The target is dTDP-4-dehydrorhamnose reductase, a bacterial enzyme of rhamnose biosynthesis. The site spans helices, strands and loops, and mixes nonpolar patches with charged side chains.

Target sequence: MKLLITGAGGQLGKEWVDFCKDHSIDYNSFSSNELDITDEDKVAKVIADAAPGVLINCAAYTKVDEAEENKQTALKINAESVKKLAAICKRYHVKMVHYSTDYVFAGNKSDKEESPEGYKEEDSPDPVNEYGYSKLKGEEAIKDSGCEFLLLRVSWLCGQYGHNFVKTMLRLGAERDVLSVVNDQFGSPTFADQVVEQTFELLQQNKTGTYHLSSDGMTTWFDFSKEIFKQKGINVNVNPVSSVDFPTKAKRPFFSKLSTQKISNVDGVLILDWKAGLQRLLKQL

The starting design is a 64-residue minibinder with three helices: RREELTEIMYELADELGLDPGPYFAIFIPIIEEDFKDVKDIEELREYMRAFMEKYADILSSEEV

Modelled complex:
Amino acid sequence: MKLLITGAGGQLGKEWVDFCKDHSIDYNSFSSNELDITDEDKVAKVIADAAPGVLINCAAYTKVDEAEENKQTALKINAESVKKLAAICKRYHVKMVHYSTDYVFAGNKSDKEESPEGYKEEDSPDPVNEYGYSKLKGEEAIKDSGCEFLLLRVSWLCGQYGHNFVKTMLRLGAERDVLSVVNDQFGSPTFADQVVEQTFELLQQNKTGTYHLSSDGMTTWFDFSKEIFKQKGINVNVNPVSSVDFPTKAKRPFFSKLSTQKISNVDGVLILDWKAGLQRLLKQL
Amino acid sequence: RREELTEIMYELADELGLDPGPYFAIFIPIIEEDFKDVKDIEELREYMRAFMEKYADILSSEEV
């Protein structure tokens, strides 16, 4: 199985490159600077030349608040380019792995009350913001393409590469005695090294369709920050605050937990609770 | 007060090409404390600009 990795310079793409090296997997990788997925002709040429069995698409427009004012840019990258990529993968008989978002769900408080285990893969999307809408349109394009695919939704992505909530807390916790963090947004972090491991196991078992990849359990950003400081032994006073007091351009969900029930039924897939996942990440930092 | 700081931060984010949304709840309280004694609006804006430039890597981070 030869892999082709797009968006290889990002948080998840770098974890994929590490995984391929560590497991002696045949691969080609391209940062978004090296291969722009909006360039259909170049994408087709790269796929034809590399002849991969699987394409791992880590490229996306990910500026969540900016998407509110740049809807066409978000749609071009997250939907139109994804549609063309899926068509090329179909033409060359390449299985497409694509990462999507918890922001495809509305995240209402009533959803938490009705389904505390989280959104299931079959739950109807109702995007909370324009970024989520653009990603949903990409999901629809893949499903309509006839391409063999894995569509993998993640939430609160954290890892050793790039910038994320964990690294932000570690930096600010080293500089500050007091921090404020919202305590009214419920979900579960997803750890990039686990996402790669889980994706690869699904590929090895010839799985297709949509899966939610997240940690077991549920937390808030507030409780997550306190656990980060606890595990690192950092003495910071964290004050809980309400999200309504800090309005953002893009709406964030009250509830964004992705259910792990479907993937938990796949033998050989390891799912850690979020505290154990955090412990693993902090050893890498 | 908080509303004023939030408005300035959005204006500066647009000028600096930043995307502060996921971190507003974290950074606005820090700015309130650090600049609590700054009364002049133009001086406040310049201090906030320098602050946001210091954390530009975080404030340009992507949540996904």

All structures and binding effects here are computed, and experiments might show something different. Each step makes one or more swaps in the baseline, the best binder so far.

## Step 1: Positions 2 and 19

R2->E replaces an arginine resting on target F246, and D19->H removes a loop carboxylate close to target D65. Computed binding holds level, and neither swap is kept. E2 only grazes the target, while H19 hydrogen-bonds to target E66. Relief of charge repulsion may offset the lost packing.

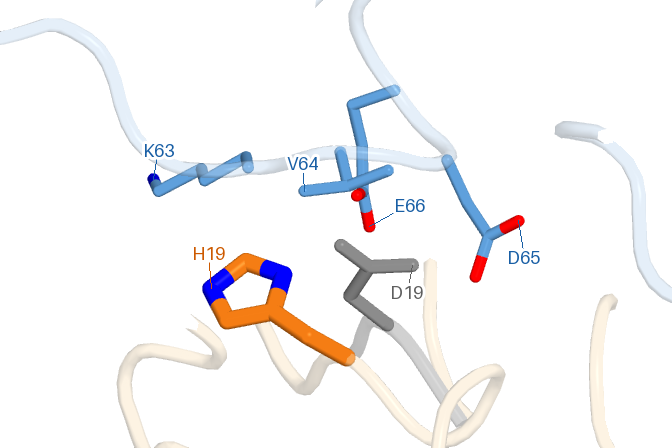
D19->H near target K63, D65 and E66, with the old side chain gray, the new one orange and target residues blue. Dashes in these pictures mark polar contacts in a single prediction; the text follows the consensus of the predictions, so the two can differ.

## Step 2: Positions 26, 60 and 63

I26->T changes a helix 2 residue lying against target M169. In the tail, S60->D replaces a serine with no steady partner, and E63->G removes a glutamate bonded to target Y103 and R252. Computed binding goes up, and all three enter the baseline.

T26 hydrogen-bonds to the backbone of target S180, and G63 to that of target T62. Binder E62 takes over the bonds to target Y103 and R252. Glycine may let the tail settle differently, though no swap can be credited alone.

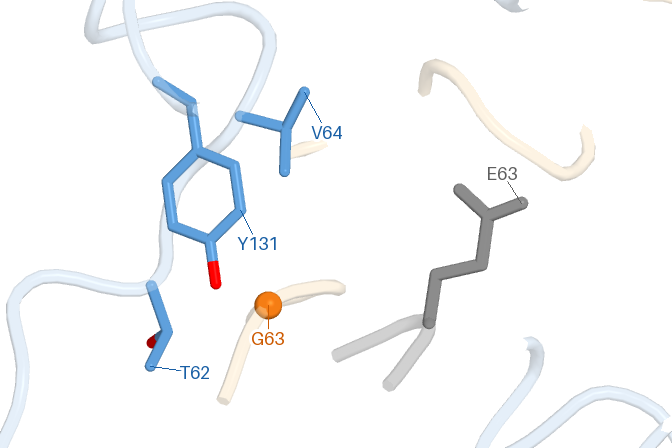
E63->G near target T62, V64 and Y131, with the old binder laid onto the new pose.

## Step 3: Positions 10, 19 and 28

Y10->Q removes a helix 1 ring that meets target D65, T248 and K249. D19->L replaces an aspartate now bonded to the backbone of target V64 and D65, and I28->F enlarges a contact with target F246. Computed binding goes down sharply, so the baseline stands. Q10 has no steady contact, L19 packs without hydrogen bonds, and F28 keeps the same partner. The losses at 10 and 19 are the likelier causes.

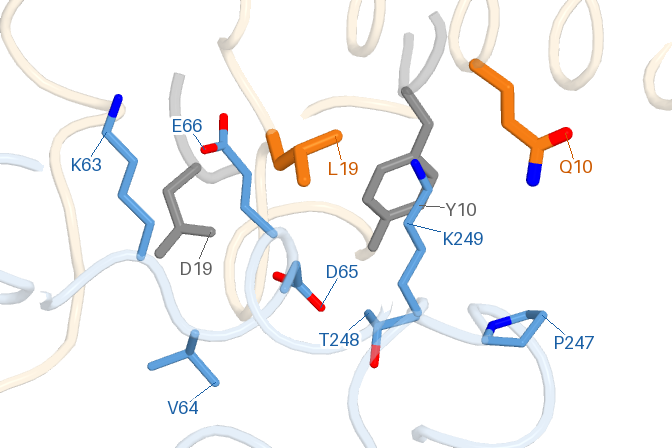
D19->L and Y10->Q with target V64, D65, T248 and K249.

## Step 4: Positions 18, 29 and 62

L18->Y alters a loop residue that brushes target K63, and P29->Y a helix 2 proline against target S180 and F246. E62->D shortens the acid reaching target Y103 and R252. The set is dropped, as computed binding goes down. Y18 stays peripheral and Y29 adds target V241. D62 keeps its side-chain bonds, but it and binder S61 lose hydrogen bonds to target T62, perhaps because the shorter acid pulls on the tail.

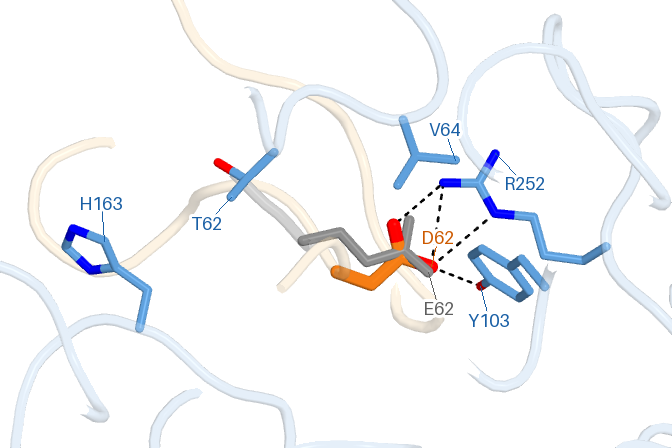
E62->D among target T62, Y103 and R252.

## Step 5: Positions 19 and 29

D19->E lengthens the acid held by the backbone of target V64 and D65, while P29->S removes the ring against target S180 and F246. Computed binding goes up, and both are carried forward. E19 keeps those hydrogen bonds and packs more broadly, whereas S29 makes little contact. Longer reach, a helix freed of proline, or both may be responsible.

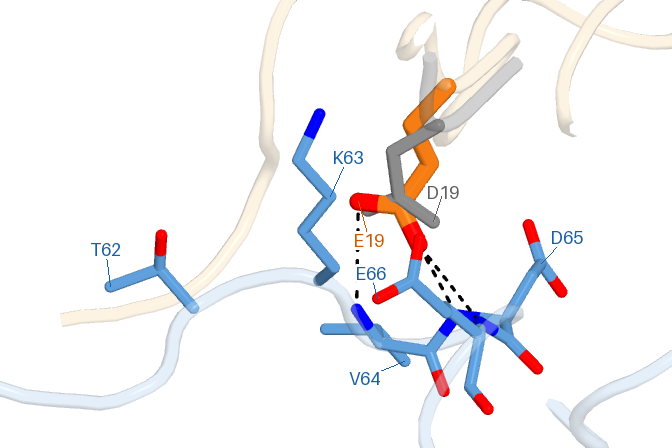
D19->E beside target K63, V64 and D65.

## Step 6: Positions 30 and 57

I30->V trims a helix 2 side chain touching target L172 and R176. D57->N neutralizes a tail residue paired with target R171. Together they send computed binding down and are discarded. V30 no longer reaches target L172 and N57 forms no salt bridge, and either loss could account for the drop.

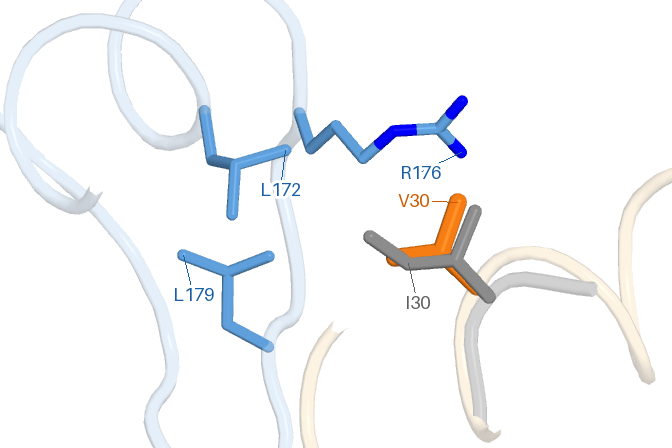
I30->V with target L172, R176 and L179.

## Step 7: Position 14

D14->S removes a helix 1 charge that pairs with target K249 but lies near target E66 and E69. Computed binding is essentially unchanged, and D14 stays. Serine makes no steady contact, which suggests that the attraction and repulsion roughly cancel.

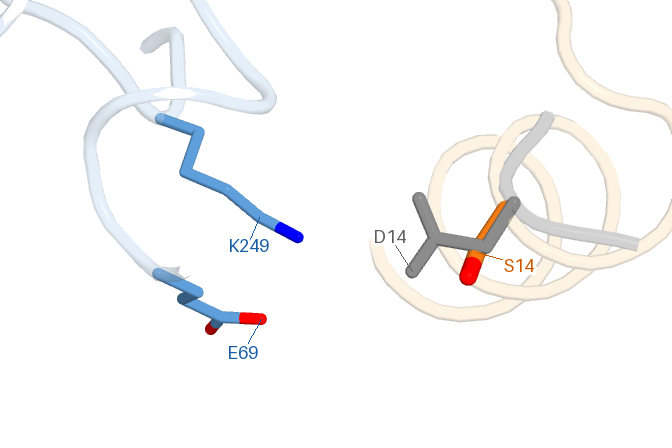
D14->S near target E69 and K249.

## Step 8: Position 60

D60->T replaces a tail aspartate leaning on target H163. Computed binding hardly moves, and the baseline is retained. Threonine only skims the histidine, so this packing seems to matter little.

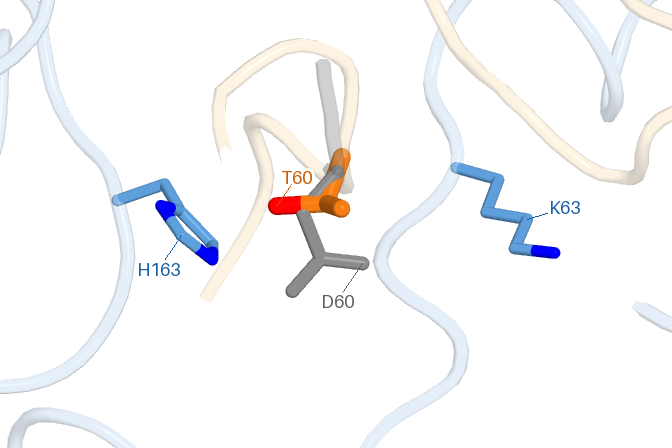
D60->T beside target K63 and H163.

## Step 9: Positions 57 and 62

D57->W and E62->Y put aromatic rings in place of the acids paired with target R171 and R252, respectively. Computed binding goes down, and both acids stay. W57 lies against target H163, K167 and R171, while Y62 moves to target S32, A60 and I77. The new packing apparently cannot repay the lost salt bridges, even though binder E19 picks up target R252.

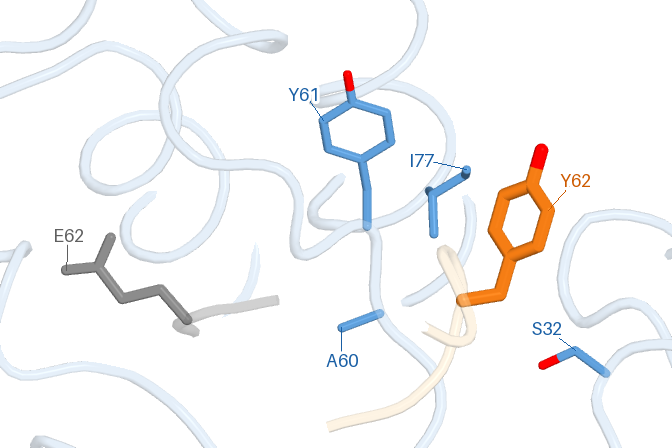
E62->Y near target S32, A60 and I77, with the old binder laid onto the new pose.

## Step 10: Position 23

Y23->A removes a loop ring that rests on target N164, F165 and T168. Computed binding goes up, and the swap joins the baseline. Alanine itself makes only faint contact, but binder P22 gains target F165, T26 gains target L179, and D60 forms a salt bridge with target K63. The tyrosine probably keeps the rest of the binder from seating closely.

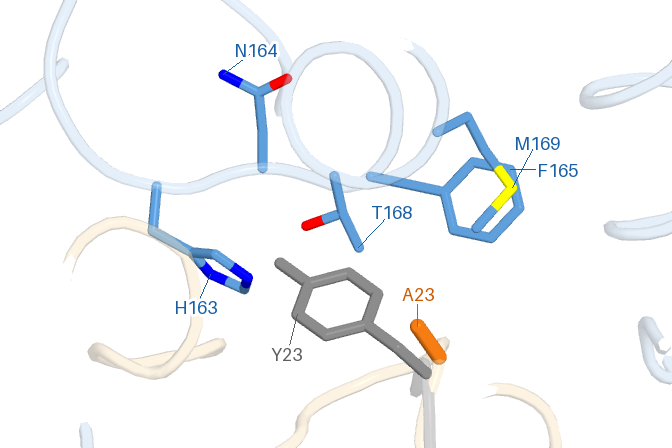
Y23->A with target N164, F165, T168 and M169.

## Step 11: Positions 55 and 61

Y55->N shrinks a helix 3 residue that meets target R171, L172 and E175. S61->V removes a hydroxyl bonded to target T62. Computed binding stays about level, and neither is adopted. N55 just brushes target R171, and V61 touches target T62 without the bond. The contacts do not explain why these losses cost so little.

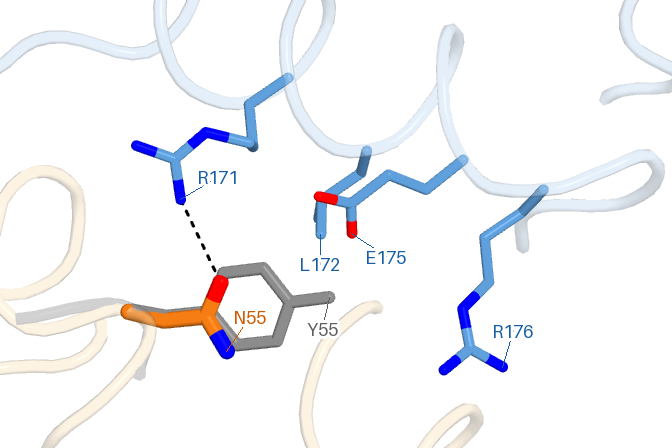
Y55->N near target R171, L172 and E175.

## Step 12: Position 29

S29->T adds a methyl group to a serine that scarcely reaches target S180 and F246. No clear change in computed binding follows, so S29 remains. Threonine packs against both, suggesting that extra contact here is worth little.

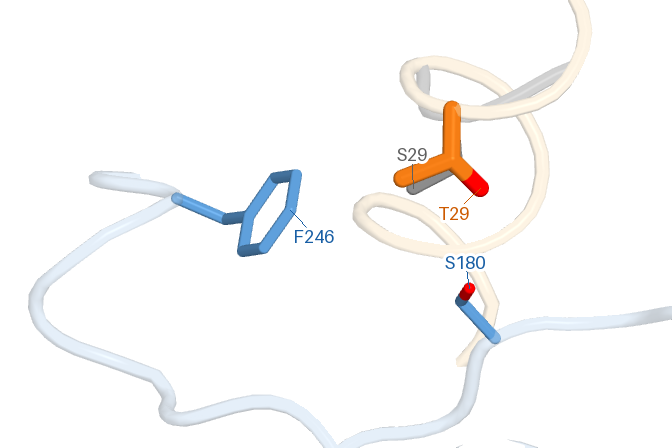
S29->T beside target S180 and F246.

## Step 13: Positions 6 and 55

T6->V changes a helix 1 residue grazing target P247, and Y55->N again removes the ring from target R171, L172 and E175. Computed binding holds steady, as does the baseline. V6 remains marginal, and N55 hydrogen-bonds to target R171. Taken with step 11, this suggests that the ring is dispensable.

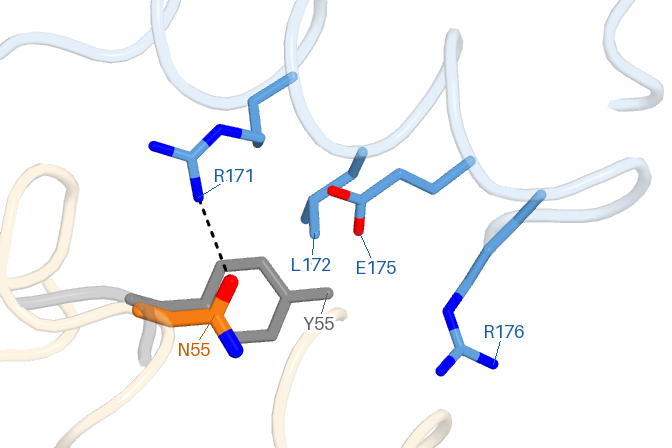
Y55->N with target R171, L172, E175 and R176.

## Step 14: Position 60 again

D60->T now replaces an aspartate that both touches target H163 and pairs with target K63. Computed binding is much the same, and D60 stays. Threonine keeps the histidine contact but loses the salt bridge, whose attraction may barely exceed the cost of shedding water.

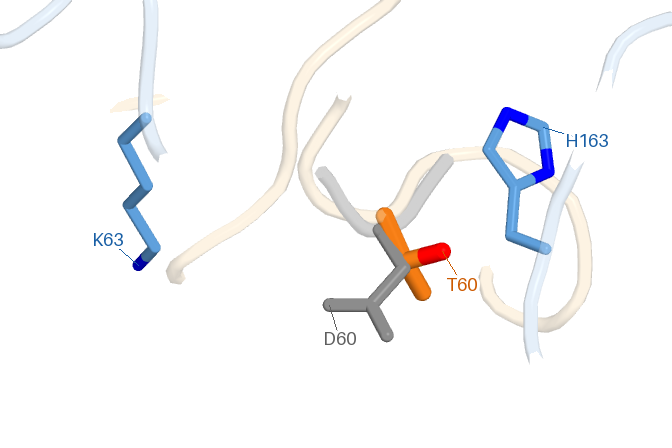
D60->T with target K63 and H163.

## Step 15: Position 61

S61->V, this time alone, replaces the serine that bonds to target T62 and touches target K63. It leaves computed binding about where it is and is not kept. Valine still packs against target T62, so the hydrogen bond appears optional.

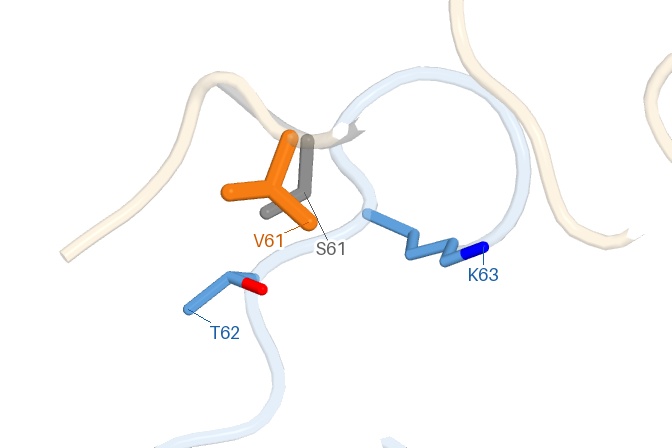
S61->V beside target T62 and K63.

## Step 16: Positions 2, 22 and 26

R2->I replaces the arginine on target D245 and F246, and P22->F the loop proline on target F165 and W221. T26->L removes a threonine that touches target L179 and bonds to the backbone of target S180. Computed binding goes down steeply, and the swaps are discarded.

I2 and L26 retain packing but lose their hydrogen bonds to the target backbone, while F22 trades target W221 for N164. Lost polar anchors and a loop without its rigid proline may all contribute.

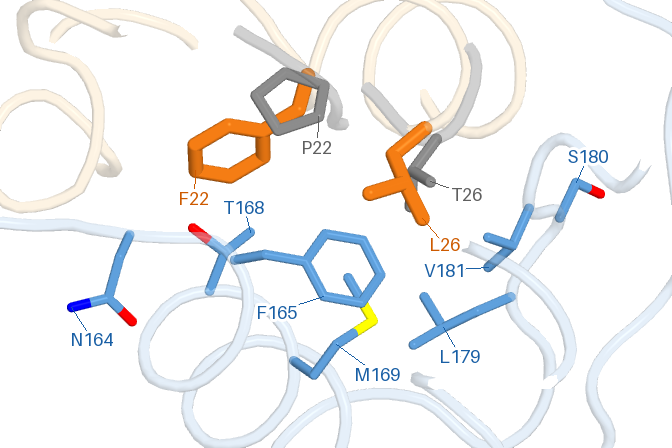
T26->L and P22->F among target N164, F165, M169, L179 and S180.

## Step 17: Positions 19, 25 and 59

E19->F removes the acid bonded to the backbone of target V64 and D65. A25->L enlarges a helix 2 contact with target F246, and L59->D charges a tail residue that grazes target H163. Computed binding goes down by a wide margin, so none is kept.

F19 packs without hydrogen bonds, L25 adds target V182, V241 and S243, and D59 bonds to the backbone of target F165. Lost bonds at 19, crowding at 25 or burial of charge at 59 could each outweigh these gains.

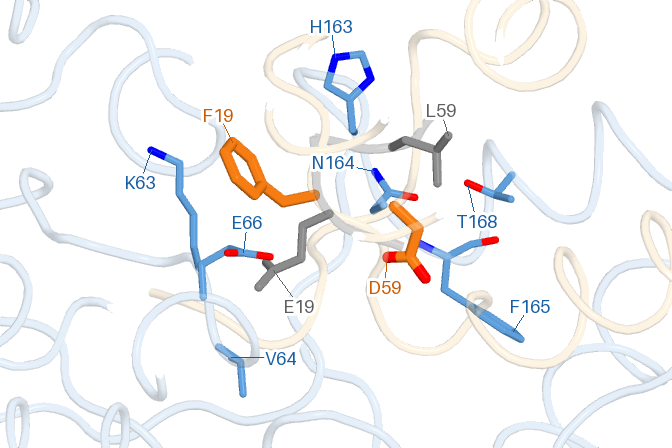
E19->F and L59->D with target K63, E66, N164 and F165.

## What the target favors

The best design carries D19->E, Y23->A, I26->T, P29->S, S60->D and E63->G. Its computed binding is far above that of the start, and its interface is predicted with confidence.

Final sequence: RREELTEIMYELADELGLEPGPAFATFISIIEEDFKDVKDIEELREYMRAFMEKYADILDSEGV

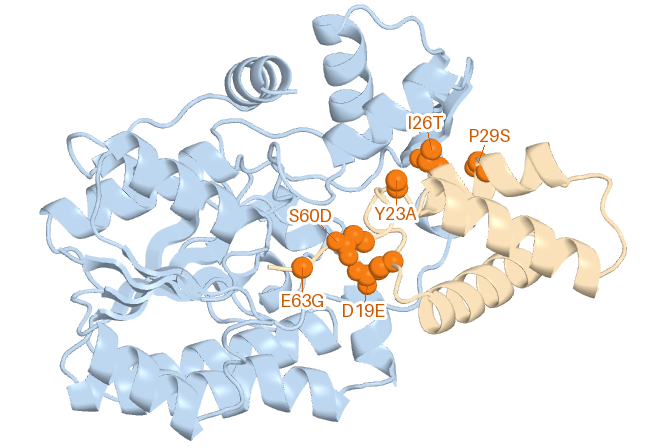
The final complex, with the target pale blue, the binder pale orange and side chains that differ from the start as orange spheres.

The predictions favor side chains that hydrogen-bond to the target's backbone: tyrosine at binder position 10, glutamate at 19 and threonine at 26. They also favor aspartate at 57 and glutamate at 62, facing target R171 and R252. These preferences are inferred from grouped swaps. In the model, nonpolar packing comes from binder P22 on target F165 and W221, binder F24, A25 and I28 on target F246, and binder F27, I30 and I58 on target L172.

Small residues are favored at binder position 23, the only gain traced to a single swap, and possibly at 29 and 63. Positions 14, 55, 60 and 61 tolerate the replacements tried. The predictions weigh against trading polar anchors for hydrophobic bulk, as at 19, 26, 57 and 62, even where the new side chain finds additional packing.